A binder for this site on an Rrf2 family transcriptional regulator has a mixed surface to cover. Alanines, glycines and a leucine along the target's helices offer nonpolar contact, while nearby aspartates, serines and threonines need polar partners if they are to give up their water. All the structures and binding effects described here come from calculation, not from experiment.

The target sequence: MKLGDGVEQAIHSVSMLAGLSEGGVLSAAALAEFHGVSTSYLLKHLQSLSNAGIVTTVPGPKGGYRLARTTDKITLLDIVLAVEGPQPAFRCAEIRQRGPNPLPGRYFTKPCGINAAMLKAEKVYRAELAKTSIADILGDLAANDDGGIAARGCAFLDMNERKTTTR

The starting design, a 74-residue minibinder: SEEEREEREFERIVREALEEVLPLLEGVPPEERERQVRNFVAYLRVIRRMGGPRDPEEAVAYARRKLEAWLARR

The predicted pose of the binder on its target:
């Protein structure tokens, strides 16, 4: 399971959306501006988060995104699975079949020991990610912040948050 | 104002929650105890303001579970 830029941006985006006031939304363009990434790159991850029920999309020219769940119900694993998908990071590519003289299929009816060991490690890794919520992350940031991180985020939200009318 | 009333209520809830959890920290070194109190208060504030449970009792329960989990790992 890869922890690339997509996962990092998704975590930061969810964390920013957590700061919205009730009924507020933030556009993909604003989220991309705050994090210094392209809007098209971020839109892919926002769609994945929406498909997984982590964020809600509000349509229209004054639309945007907000959280679909409270932060204590969004784990790091939820975000990783939404962005990277459920497949293990290590996938057996049947390397033994890629050289000359491939072995008959009967030699591949059992998982190889390397694949089994890597899948066991990934199971432990996934279990650990499931223990940390976005509320935990935000609490840790607040406990260690001298106020500068919160002030920057709040100022950006004050300027960019959109309020949907009663619809 | 309603906002001022809600803030006073939250500060009362924080004080009461601290009184309940401080005894759990008696076996913890003073510097670490101070850190855990700061963490507990920070968790309560951010959970309230940043998309966490809106019910103050749920927020306190969450923060307390985090402290108890930390104590169990010691």
């Amino acid at each position: 399971m890869k922890l690339g830029d997509g996962v990092e941006q998704a975590i930061h985006s969810v964390s920013m959306l957590a700061g919205l006031s009730e009924g507020g939304v933030l556009s993909a363009a604003a989220l991309a501006e705050f994090h210094g990434v392209s809007t098209s790159y971020l839109l892919k991850h926002l769609q994945s988060l929406s498909n997984a029920g982590i964020v809600t999309t509000v349509p229209g020219p004054k639309g945007g995104y907000r959280l679909a769940r409270t932060t204590d119900k969004i784990t790091l694993l939820d975000i990783v699975l939404a962005v990277e998908g459920p497949q293990p990071a290590f996938r057996c590519a049947e390397i033994r079949q890629r050289g000359p003289n491939p072995l008959p299929g009967r030699y591949f009816t059992k998982p190889c020991g390397i694949n089994a060991a890597m899948l066991k490690a990934e199971k432990v890794y996934r279990a650990e990610l499931a223990k940390t919520s976005i509320a935990d992350i935000l609490g840790d940031l607040a406990a260690n912040d001298d106020g500068g991180i919160a002030a920057r985020g709040c100022a950006f939200l004050d300027m960019n948050e959109r309020k949907t009318t009663t619809r | 104002s309603e906002e001022e009333r809600e803030e006073r209520e939250f500060e009362r809830i924080v004080r009461e929650a601290l009184e309940e959890v401080l005894p759990l920290l008696e076996g913890v070194p003073p510097e670490e105890r101070e850190r855990q109190v700061r963490n507990f208060v920070a968790y309560l504030r951010v959970i309230r303001r940043m998309g966490g449970p809106r019910d103050p009792e749920e927020a306190v329960a969450y923060a307390r579970r985090k402290l108890e989990a930390w104590l169990a790992r010691r």

In the starting model, the binder's second helix lays A42, Y43 and V46 against the target helix that runs through L138 and A143. The binder loop that follows reaches target A18, G19, T71 and D72, and the third helix brings Y62 and K66 to target D136. Each variant is built on, and compared with, the best binder so far, called the working design.

What does Y62P do to the third helix, where the tyrosine rests against target D72 and A135 and hydrogen-bonds to S133 and D136? The change is predicted to be deleterious, and the binder can no longer be placed reliably. Proline lacks both ring surface and hydroxyl for those contacts, and it probably distorts the helix too.

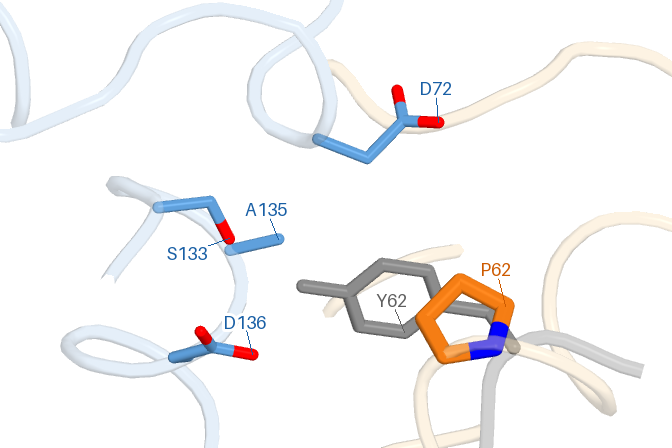
Y62P, with the old side chain in gray, the new one in orange, and target D72, S133, A135 and D136 in blue. Dashes in these pictures mark polar contacts in a single prediction; the text goes by what most predictions agree on, which may be fewer bonds.

How does V46A fare alongside K66R? The valine touches target L138, G139 and A142, and the lysine forms a salt bridge with target D136. The pair scores below the working design, with no dependable binding geometry. Alanine offers less surface and arginine presents its charge differently, but their effects cannot be separated here.

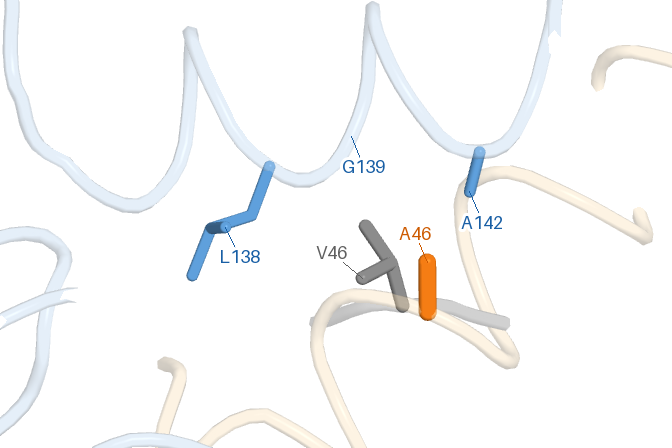
V46A beside target L138, G139 and A142.

What about M50Y, at a loop methionine that nestles against target A18, G19 and L138? The calculation disfavors it and leaves the complex uncertain. A rigid aromatic ring may fit poorly where a slender, flexible chain follows the surface.

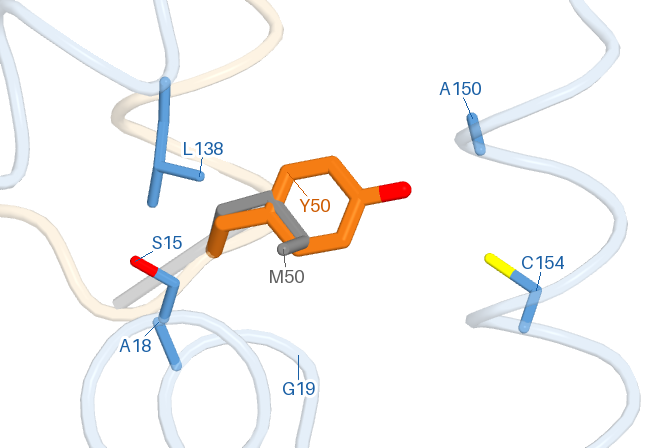
M50Y among target S15, A18, G19, L138, A150 and C154.

Does G52K matter, given that this loop glycine only grazes target T70 and T71? It is predicted to be deleterious, and no clear docking emerges. Glycine can adopt backbone angles that other residues resist, so the loop may need it in order to turn.

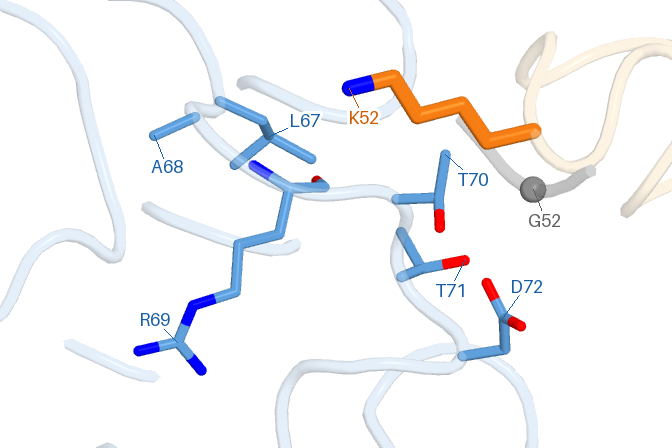
G52K laid onto the earlier design's pose, near target residues L67 through D72.

What happens when M50S is paired with K66Y? These replace the methionine lying on target A18, G19 and L138 and the lysine paired with target D136. The variant scores below the working design, and its placement is unreliable. Lost nonpolar surface, lost charge or both could be responsible.

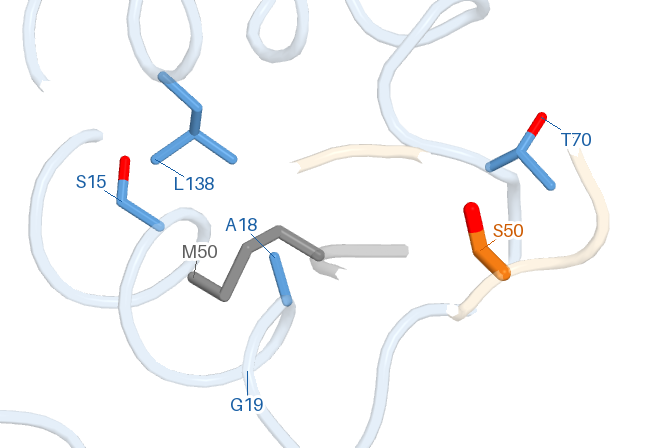
M50S laid onto the earlier design's pose, with target S15, A18, G19, T70 and L138.

How does the loop respond to G52I with R54E? The glycine brushes target T70 and T71, and the arginine just reaches target E22. This combination is disfavored, with no trustworthy model of its contacts. Isoleucine could strain the turn, and glutamate could repel target E22.

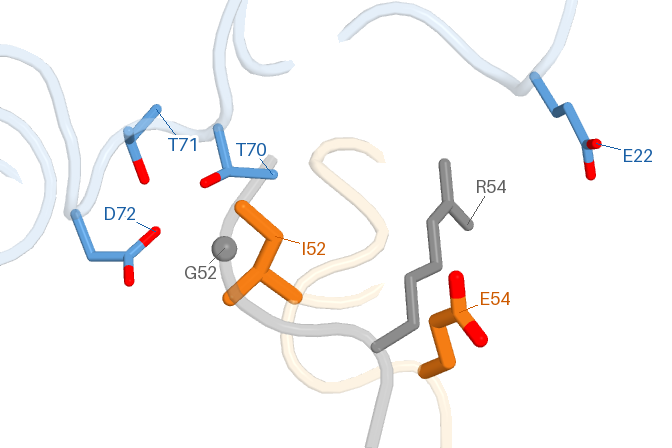
G52I and R54E near target E22, T70, T71 and D72.

And G52S, which puts a much smaller side chain at that glancing contact with target T70 and T71? It scores below the working design, and the binding mode is unresolved. If even serine is costly, the position probably needs glycine's backbone freedom or has no room for a side chain.

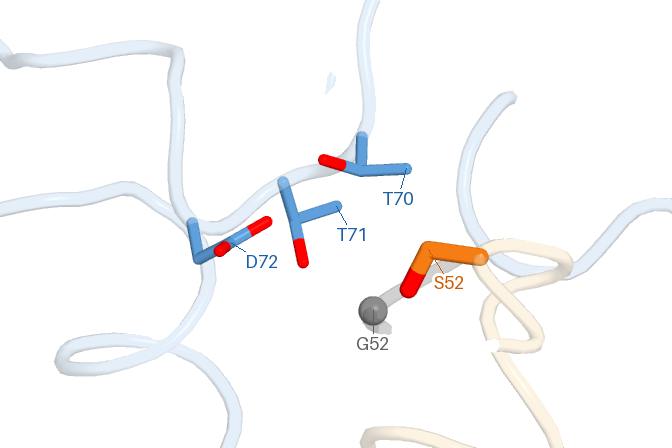
G52S next to target T70, T71 and D72.

What does R54N do on its own, replacing an arginine in faint contact with target E22? The prediction is deleterious, without a convincing bound arrangement. Charges attract over a distance, so the arginine may contribute more than its light touch suggests, which would also fit the R54E variant.

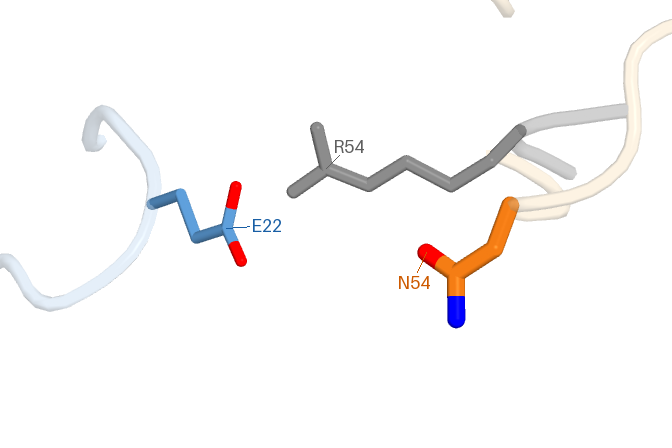
R54N with target E22.

Where do E34R and Y43R take the second helix? Binder E34 has no consistent target contact, while Y43 lies on target G139 and hydrogen-bonds to D140. The variant scores above the starting binder and becomes the working design. Binder R43 still touches target G139 and now forms a salt bridge with D140, and binder Y62 gains a hydrogen bond to the backbone of target D136. The salt bridge is a plausible contributor, but binder R34, though it has no steady partner, could help through overall charge.

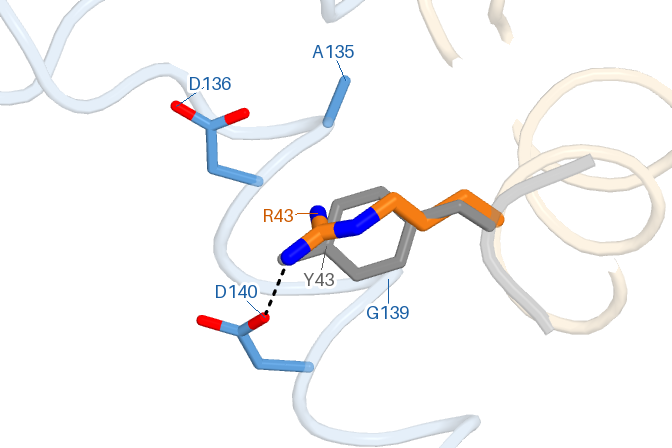
Y43R facing target A135, D136, G139 and D140.

What comes of combining N39S, R49N and G51I? The asparagine skims target A143, the arginine skims target A18 and G19, and the glycine's backbone hydrogen-bonds to the backbones of target A18 and T71. The calculation strongly disfavors the set and cannot settle on a complex. A branched side chain at so close a backbone approach is the natural suspect, although it is not tested alone.

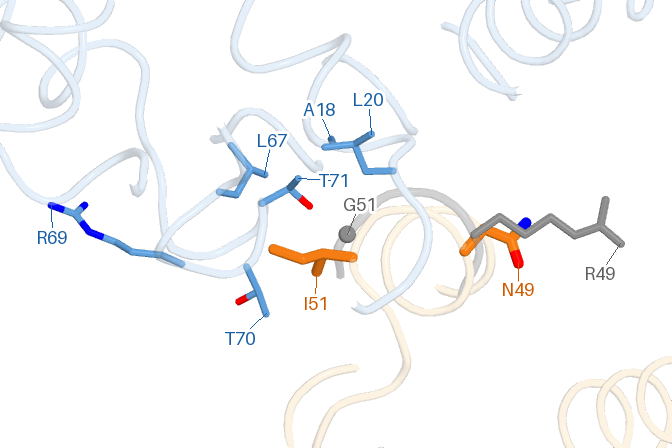
G51I and R49N with target A18, L20, L67, R69, T70 and T71.

What is the effect of R43L, replacing the arginine that touches target G139 and pairs with D140? It is predicted to be highly beneficial and is carried forward. Leucine gives up both contacts and settles on target A135. Binder E58 gains a salt bridge with target K73, binder K66 hydrogen-bonds to the backbone of target K131, and binder Y62 presses against target D136. Meanwhile, Y62 loses target A135 and its bond to the D136 backbone, and binder V46 loses target A142. A compact nonpolar side chain may let the helices seat better, outweighing the lost charge pair.

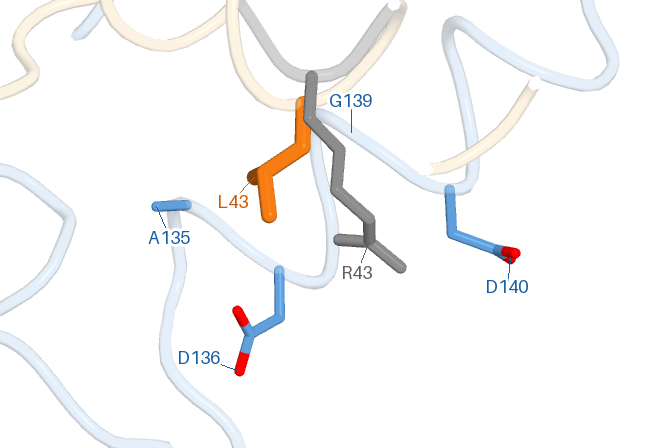
R43L beside target A135, D136, G139 and D140.

How does V46A behave in this setting, joined by E3R and R73G? The valine now contacts target L138 and G139, while binder E3 and R73 have no regular partners on the target. The calculation favors this variant, making it the working design. Binder A46 keeps only target L138, and the other changed residues still make no steady contact, so the contacts do not explain the gain. Alanine is evidently acceptable here, which suggests that the earlier V46A result reflects K66R or the different surroundings.

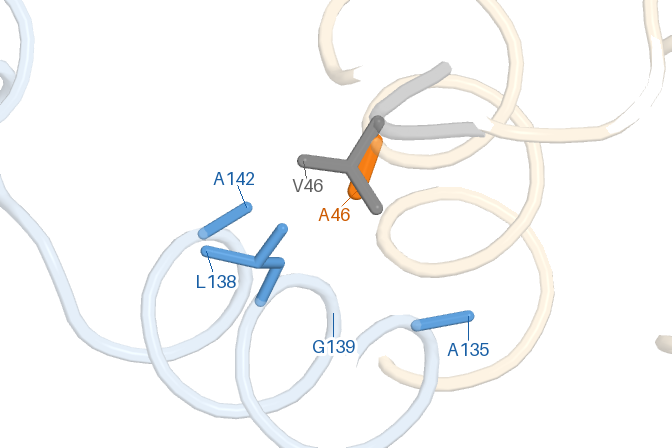
V46A with target A135, L138, G139 and A142.

What follows from P53H, at the loop proline that leans on target D72? It scores far below the working design. Histidine finds no lasting contact, and binder G51 loses its backbone hydrogen bond to target T71. Binder A42 picks up target G139, and binder E58 no longer sits near the like charge of target D72, but these shifts apparently do not compensate. Proline's rigidity probably helps align the loop for backbone pairing.

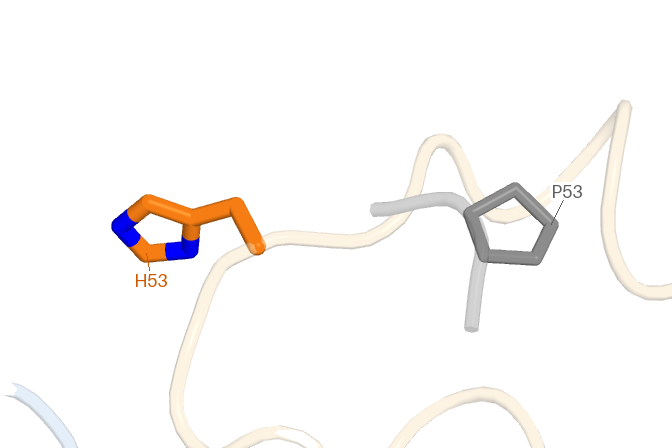
P53H with the old binder laid onto the new pose and no target residue close enough to draw.

What if A42L enlarges the alanine that meets target A142 and A143? This is predicted to be strongly deleterious. Despite its size, leucine touches only target A143. The helices likely approach so closely here that extra bulk spoils the fit.

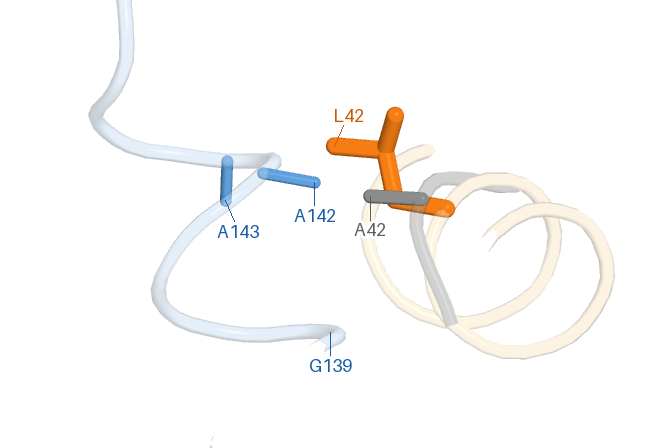
A42L opposite target G139, A142 and A143.

How do M50L and K66Y perform together? The methionine covers target A18, G19 and L138, while the lysine lies against target D136, forms a salt bridge with it and hydrogen-bonds to the backbone of target K131. The variant is heavily disfavored, and its position on the target is uncertain. Tyrosine cannot supply the charge, and branched leucine may not follow methionine's path, but neither change is isolated.

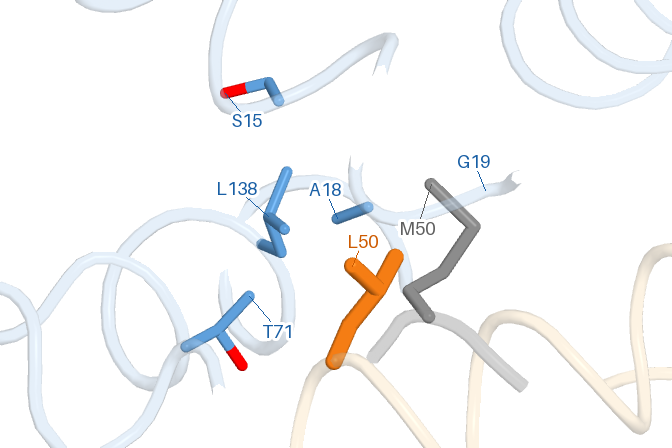
M50L among target S15, A18, G19, T71 and L138.

The best design overall carries E3R, E34R, Y43L (by way of arginine), V46A and R73G. It scores far above the start, and its interface is predicted with confidence.

Its sequence: SEREREEREFERIVREALEEVLPLLEGVPPEERRRQVRNFVALLRAIRRMGGPRDPEEAVAYARRKLEAWLAGR

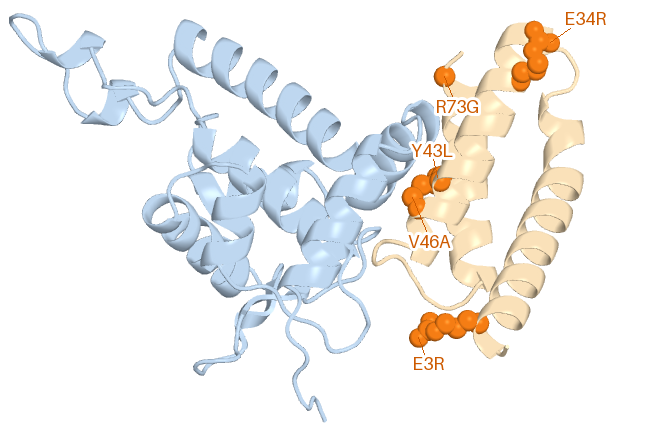
The final complex, with the target in pale blue, the binder in pale orange and the side chains that differ from the start as orange spheres.

For this target, the predictions favor compact nonpolar side chains on the binder's second helix: A42 against target A142 and A143, L43 against target A135, and A46 against target L138. Leucine at 43 is the clearest single gain, whereas alanine at 46 is supported only in combination. In the binder's loop, they favor flexible M50 on the patch formed by target A18, G19 and L138, then G51 for backbone pairing, G52 and P53 probably for shape, and positive R54, which ends up in a salt bridge with target E22. On the third helix, they favor keeping the ring and hydroxyl of Y62 by target D72, S133 and D136, and K66 by target K131 and D136, though that lysine is never changed alone.

The calculations argue against bulk at binder position 42, an aromatic ring at 50, side chains on the loop glycines, histidine in place of P53, loss of the positive charge at 54 and proline at 62. They also suggest that a salt bridge can be worth giving up when a nonpolar side chain fits better.